Scientist: The target is a bacterial RidA family protein, and the binder is a 67-residue minibinder.

Target sequence: MKKTNRRTFIRRGAVAAAAVTAAAVPSRAAAQGDKPAKKVHYRNGRKPEKPPLFNGTISYGSLVFIAGVGYHMEGDIKVHTKGVLDQIQQQLESIGSSMEKVLKCNVYLNDLKDYAGMNEMFQGRFGAEPPVRTTIAAAGGIPGNSLVEIDVIATL

Starting design: MDPDKVLSYTREEFIDVFKEYFDGKEADKAVKRLESMSDEQIKKRKKRLKFAYDYDMFDNMMWSAIN

Predicted starting complex, target first:
Amino acid sequence: MKKTNRRTFIRRGAVAAAAVTAAAVPSRAAAQGDKPAKKVHYRNGRKPEKPPLFNGTISYGSLVFIAGVGYHMEGDIKVHTKGVLDQIQQQLESIGSSMEKVLKCNVYLNDLKDYAGMNEMFQGRFGAEPPVRTTIAAAGGIPGNSLVEIDVIATL
Amino acid sequence: MDPDKVLSYTREEFIDVFKEYFDGKEADKAVKRLESMSDEQIKKRKKRLKFAYDYDMFDNMMWSAIN
């Protein structure tokens, strides 16, 4: 079977690295077809007739990028945060990823007063090893009257 | 959906947008939620849906109705 083939050097600080020979590219893809490529994932596989302003889900090799998701129904920050995270979860799962595979997220709040309520609904949504995170309040608000918007980078 | 006509849709025409987008339980959730709204709330939703369509936020807006 194909062996993962990587060469690394072990370093002590900046001075040295030991080589680690790793097997070649991931075993589920042919070696010549394994080069990472940008792939747009459309809802239900349906590509729009005209290029949109942006796309919601893009992968590059094993990396997955989810565009910012807001919430556009009535509710407080807890309703909005739950709705946003539920949609992100649906988008990740639709392509074989999951909330536990999120590496980084950015959180954009309409107002920092909602930081605690957002955190309450955020806690535990990503499993035992949550992603790295940035949180800011957006001057001028968030499109579509959302109290929170979240984007993520995940792995497949 | 026709983004040039959505503001003039009847309540039923507007709800049909969601029935065409979702299926099964998700369509039922969206319909139940929209049927519980006042006419003023529906008017507001039409404007927001047109905005979402015009800026490629349509999927995000639709999923909010069931989440």

Where does the binder sit?

Colleague: Mostly on target loops: Val69 to Glu74, Arg43, Pro52 to Phe54, and Pro143 to Asn145. It also reaches a target helix carrying Asp86, Gln87 and Gln90. The binder's fourth helix supplies much of the contact. All structures and binding effects here are computed, not measured.

Scientist: Can the Y21E/N60H variant out-bind the starting design?

Colleague: No, it is predicted to fall short. Binder Tyr21, in helix 1, lies against target Arg43 and hydrogen-bonds to it. Binder Asn60, in helix 4, hydrogen-bonds to target His72, Gln87 and the Gly70 backbone. The variant cannot be placed reliably, and this design doesn't separate the two mutations.

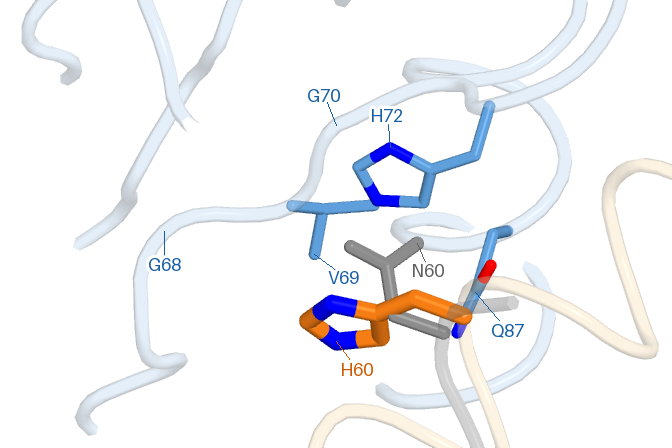
N60H near target Gly70, His72 and Gln87, with the old side chain gray, the new one orange and target residues blue. The close-ups each come from a single predicted structure, whose polar contacts are dashed; a bond that most other predictions lack is treated as absent in the text.

Scientist: Does binding get worse or better with W63M?

Colleague: Better, the predictions say, so this becomes the running best. In binder helix 4, tryptophan rests against target Gln87 and Gln90, while methionine keeps only Gln87. Binder Arg48 gains a salt bridge to target Glu74, though binder Asn60 loses its hydrogen bonds to Gly70 and His72. A slimmer, flexible side chain may fit more easily against the target helix.

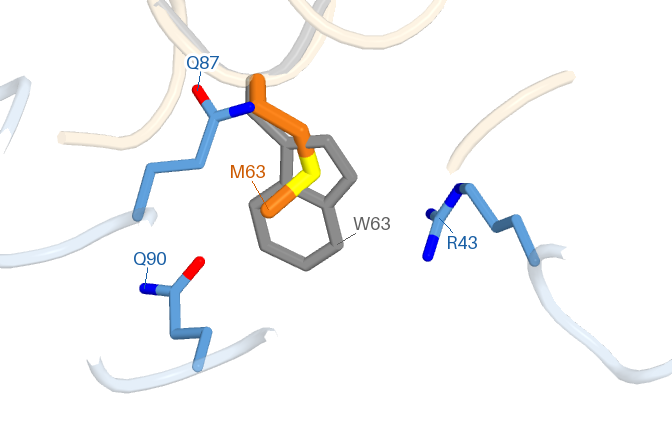
W63M with target Arg43, Gln87 and Gln90.

Scientist: Predict the consequence of R45N/D56F for target engagement.

Colleague: Probably much weaker engagement. Binder Arg45, in helix 3, touches target Met73 and hydrogen-bonds to the His72 backbone. Binder Asp56, in a loop, sits against target Pro52 and Leu53 and bonds to the Leu53 backbone. Asparagine has less reach, and a phenyl ring cannot replace aspartate's hydrogen bonding. Either could matter, but the variant has no dependable pose to inspect.

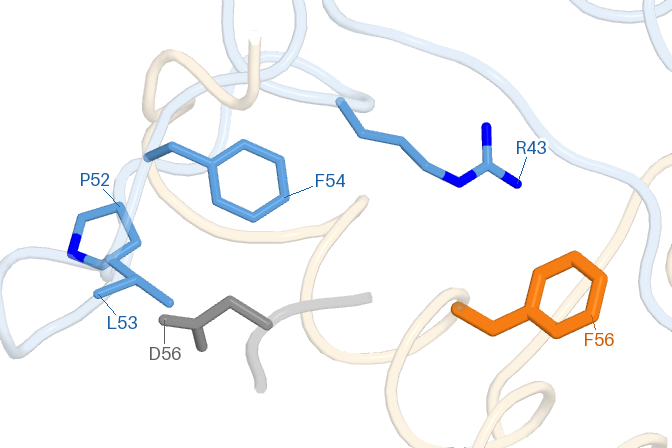
D56F with target Pro52, Leu53 and Phe54.

Scientist: Verdict on D59S?

Colleague: Detrimental, as modelled. Binder Asp59, in helix 4, only grazes target Arg43, and the serine variant's placement is uncertain. A negative charge near that arginine may help even with little direct contact.

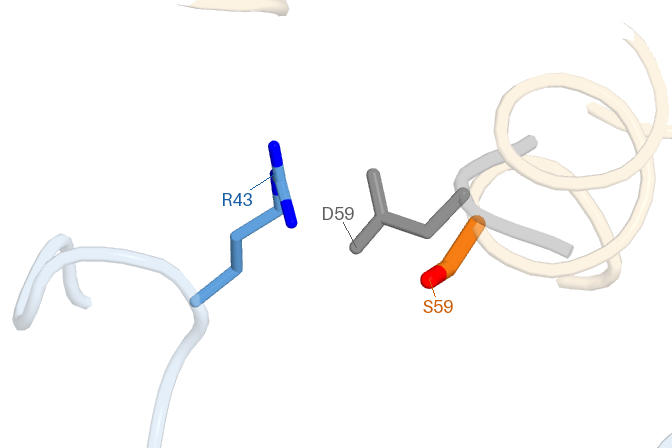
D59S with target Arg43.

Scientist: How's binding affected by Y21V?

Colleague: Negatively, and the predicted drop is large. Binder Tyr21 offers target Arg43 both a broad ring and a hydrogen bond. Valine is short and has no hydroxyl, so it presumably replaces neither, although no trustworthy pose emerges to confirm that.

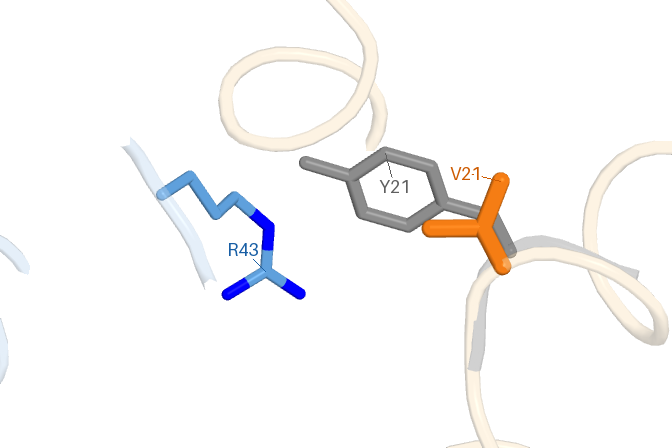
Y21V with target Arg43.

Scientist: Determine whether Y21E alone retains, exceeds or falls short of the binding of the running best.

Colleague: It is predicted to fall far short. Glutamate could in principle pair with target Arg43, yet the complex has no convincing arrangement. Taken with valine, this suggests that the arginine favors tyrosine's ring and hydroxyl over a simple opposite charge or a small hydrophobic group.

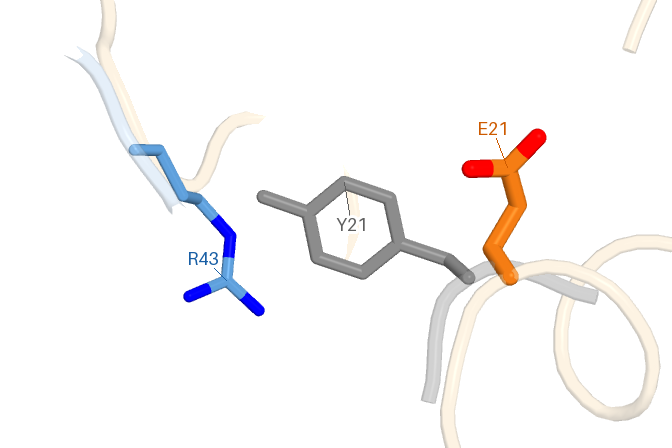
Y21E with target Arg43.

Scientist: Can the K5D variant out-bind the running best?

Colleague: No, its computed binding is weaker. Neither lysine nor aspartate makes lasting contact with the target from this loop near the binder's N-terminus. The salt bridge from binder Arg48 to target Glu74 disappears, but the contacts don't explain how the charge reversal acts.

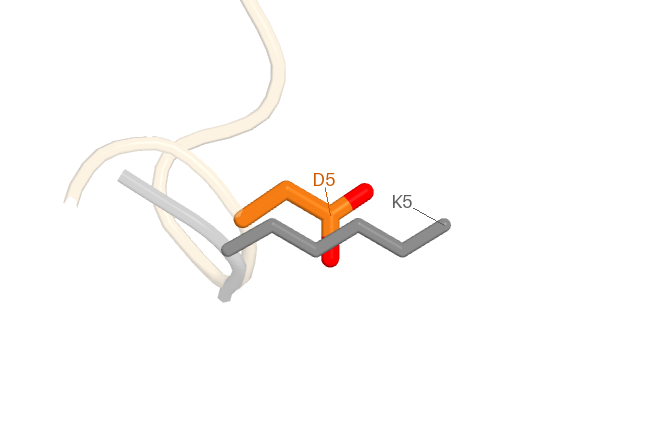
K5D, with no target residue near enough to draw.

Scientist: Is binding worse or better with F22Y?

Colleague: Worse, by the predictions. Either ring, in the loop after binder helix 1, just brushes target Arg43. Elsewhere, binder Asn60 regains hydrogen bonds to target Gly70 and His72 but loses the one to Gln87. Binder Arg48 loses its salt bridge, and binder Asn67 its backbone bond to target Tyr71. The hydroxyl's cost may therefore be indirect.

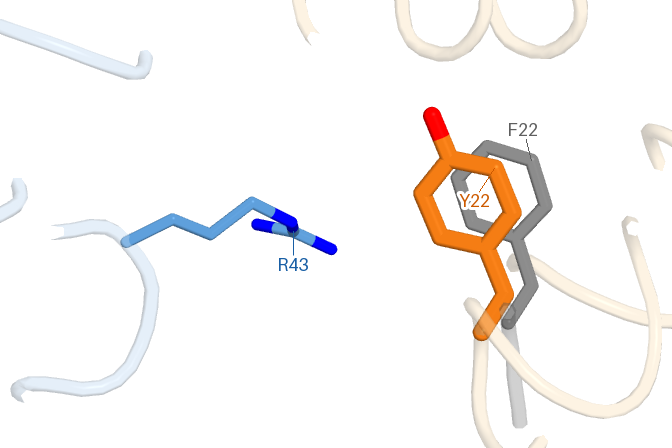
F22Y with target Arg43.

Scientist: Predict what M61Y does to target engagement.

Colleague: Much stronger engagement is expected, and it joins W63M in the running best. Both side chains lie against target His72 from binder helix 4, but a flat aromatic ring plausibly matches histidine better. New contacts also appear: binder Arg48 hydrogen-bonds to target Asn145, binder Phe51 meets target Gly144, and binder Asn60 meets target Val69.

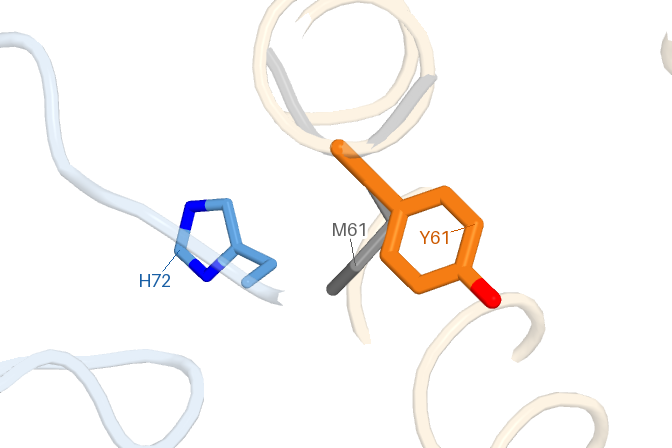
M61Y with target His72.

Scientist: Verdict on R48Y/S64Y?

Colleague: Strongly detrimental in the predictions, with no reliable bound structure. Binder Arg48 links to target Glu74 and Asn145. Binder Ser64, in helix 4, nestles against target Tyr71 and His72 and hydrogen-bonds to the His72 backbone. Tyrosine may be too bulky for that close approach, though the two mutations aren't separated here.

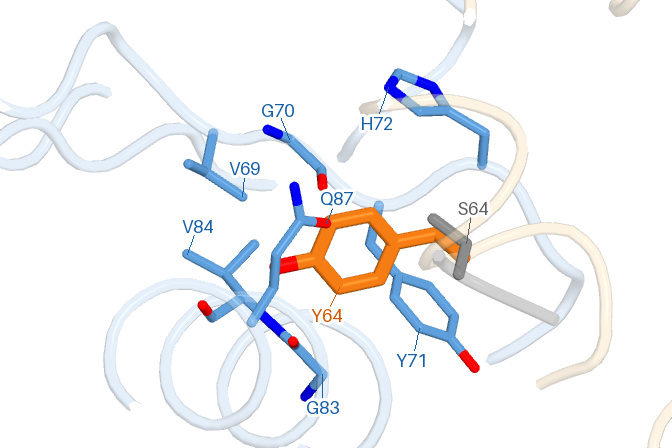
S64Y with target Gly70, Tyr71, His72 and Gln87.

Scientist: How's binding affected by K44H/D56I?

Colleague: Very negatively, as computed. Binder Lys44, in helix 3, has marginal contact with target Glu74, and histidine keeps no steady contact. Isoleucine gives up binder Asp56's packing against target Pro52 and Leu53 and its bond to the Leu53 backbone, merely skimming Phe54. Binder Arg33 also loses its hydrogen bond to target Tyr71. Removing the aspartate looks the likelier cause, but no design isolates it.

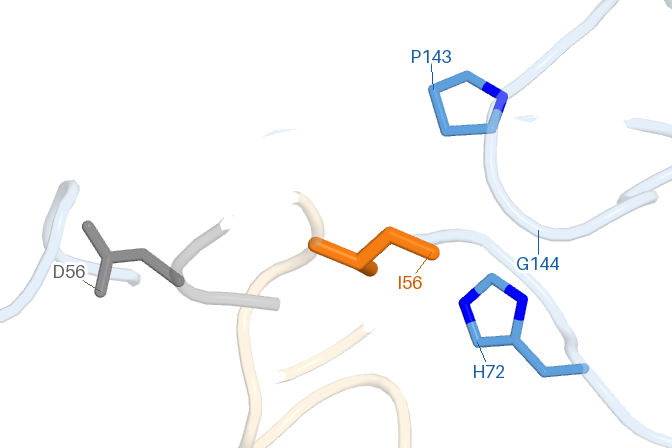
D56I with target His72, Pro143 and Gly144.

Scientist: Does R45Q/R48S retain, exceed or fall short of the binding of the running best?

Colleague: It is predicted to exceed it, and both helix 3 mutations carry forward. Binder Gln45 preserves arginine's bond to the target His72 backbone and its contact with Met73. Binder Ser48 surrenders the salt bridge to target Glu74 and hardly reaches Asn145. Meanwhile binder Phe18, Tyr61 and Ser64 all gain contact with target Met73. Closer packing around that methionine may outweigh the lost polar links, though neither mutation can take the credit alone.

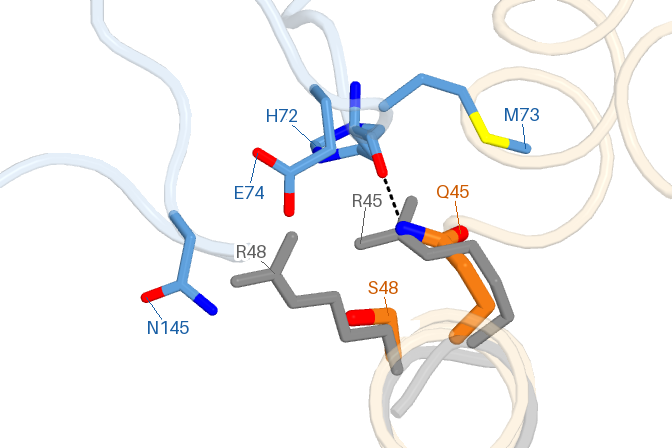
R45Q/R48S with target His72, Met73, Glu74 and Asn145.

Scientist: Can Q45F out-bind the running best?

Colleague: No, modelled binding falls far short. Phenylalanine still touches target Met73 but loses the hydrogen bond to the His72 backbone that both arginine and glutamine make. Despite some new contacts elsewhere, binder Phe18 leaves Met73, and binder Phe51 leaves target Pro143 and Gly144. The position seems to need a polar tip as well as packing.

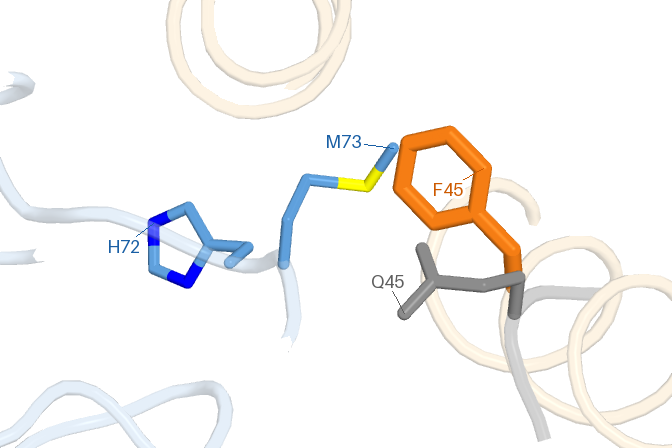
Q45F with target His72 and Met73.

Scientist: Does binding get worse or better with S64E?

Colleague: Much worse, according to the predictions. Glutamate hydrogen-bonds to the backbone of target His72, as serine does, and adds a bond to the Met73 backbone. But the binder shifts, its Tyr21 leaving target Arg43 and its Asp56 leaving target Pro52. Accommodating the longer side chain apparently costs contacts across the interface.

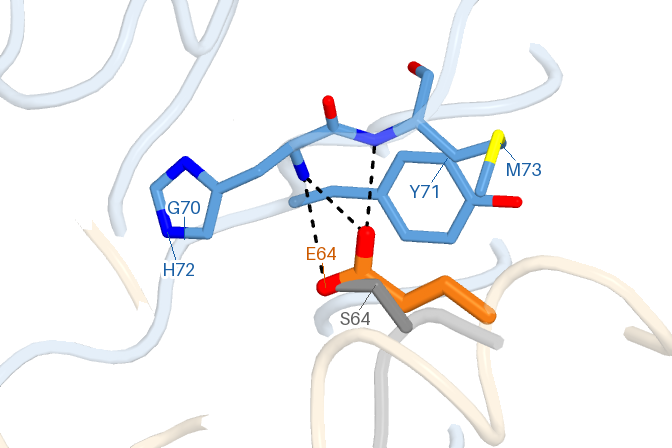
S64E with target Tyr71, His72 and Met73.

Scientist: Predict the consequence of S64I.

Colleague: Engagement is expected to be far weaker. Isoleucine still touches target Tyr71 and Met73, but the hydrogen bonds to Tyr71 and the His72 backbone are gone. Binder Phe18, Met57 and Asn60 lose packing too. A branched, nonpolar side chain seems ill suited to a spot so near the target's backbone.

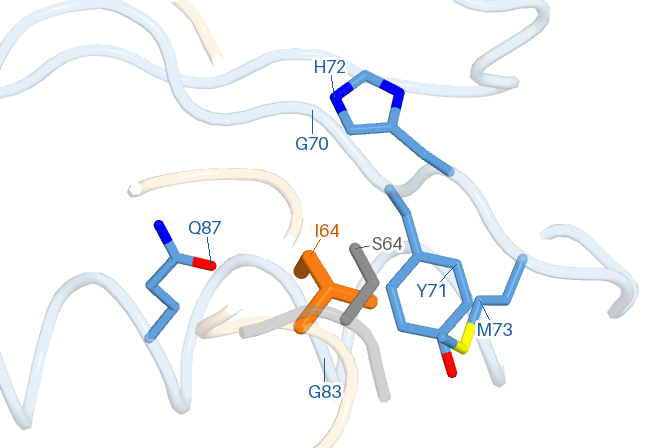
S64I with target Gly70, Tyr71, His72 and Met73.

Scientist: Verdict on Q45L/Y61Q?

Colleague: Predicted to be detrimental. Binder Leu45 keeps contact with target Met73 but drops the bond to the His72 backbone. Binder Gln61 touches His72 and forms its own bond to that backbone, yet lacks tyrosine's contact with Met73. Binder Phe18 and Ser64 also part from Met73. The replacement bond may not repay the lost packing, though each mutation's share is unknown.

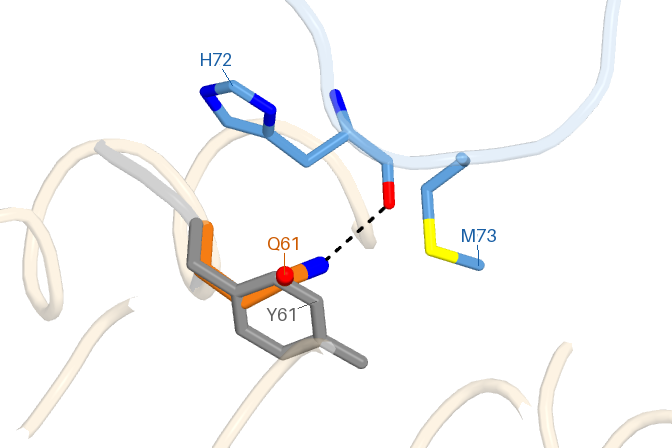
Y61Q with target His72 and Met73.

Scientist: How's binding affected by N60M/S64F?

Colleague: Negatively, with a large computed loss. Binder Met60 merely rests against target Gln87, without asparagine's hydrogen bonds to Gly70, His72 and Gln87. Binder Phe64 lies against target Gly70 and Tyr71 and loses the bond to the His72 backbone. As with S64E, the binder moves and loses contacts with target Arg43 and Pro52. Added bulk and lost polarity could both contribute.

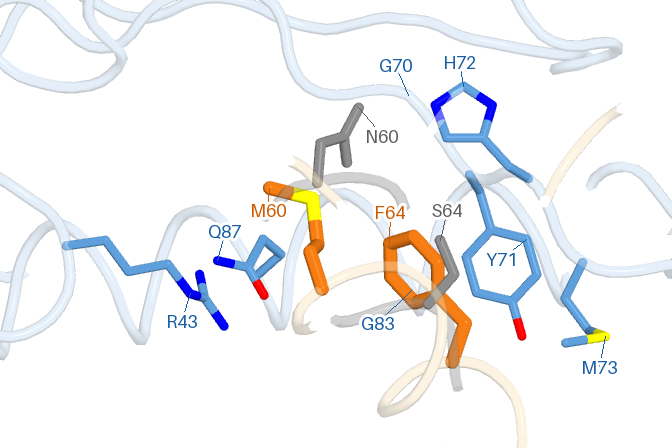
N60M/S64F with target Gly70, Tyr71, His72 and Gln87.

Scientist: Which design comes out best overall?

Colleague: The one carrying R45Q/R48S/Y61 in place of Met61 and Met63 in place of tryptophan, or R45Q/R48S/M61Y/W63M for short. It is predicted to bind far better than the start, with a confidently modelled interface.

Final design: MDPDKVLSYTREEFIDVFKEYFDGKEADKAVKRLESMSDEQIKKQKKSLKFAYDYDMFDNYMMSAIN

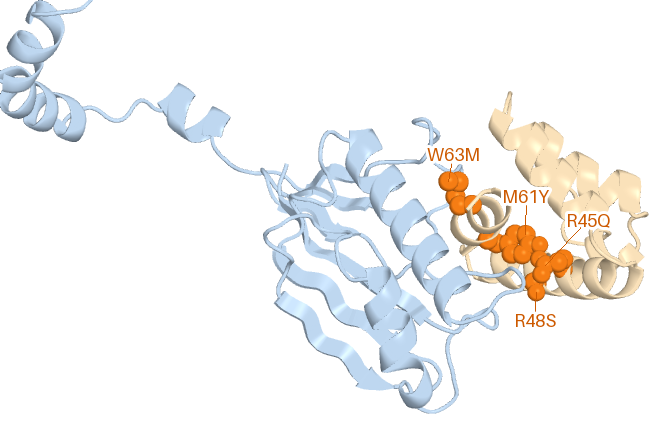
The final complex, with the target pale blue, the binder pale orange and side chains that differ from the start as orange spheres.

Scientist: So what does this target want from a binder?

Colleague: The predictions favor hydrogen bonds to the backbone of the target's Gly70 to Met73 loop, together with packing around its side chains. On the binder, that means a small polar Ser64, the amides of Asn60 and Gln45, and an aromatic Tyr61 against target His72 and Met73. Methionine is preferred to tryptophan at binder position 63, beside target Gln87. Further out, binder Tyr21 holds target Arg43, probably helped by binder Asp59, and binder Asp56 holds the target Leu53 backbone. Binder Arg48's salt bridge appears dispensable, at least alongside R45Q.

The predictions disfavor larger side chains at binder position 64, valine or glutamate at 21, and phenylalanine at 45. Replacing binder Asp56 or Asn60 also looks risky, though that evidence comes only from paired mutations. An extra hydrogen bond is unlikely to help if the binder must give up its other footholds to make it.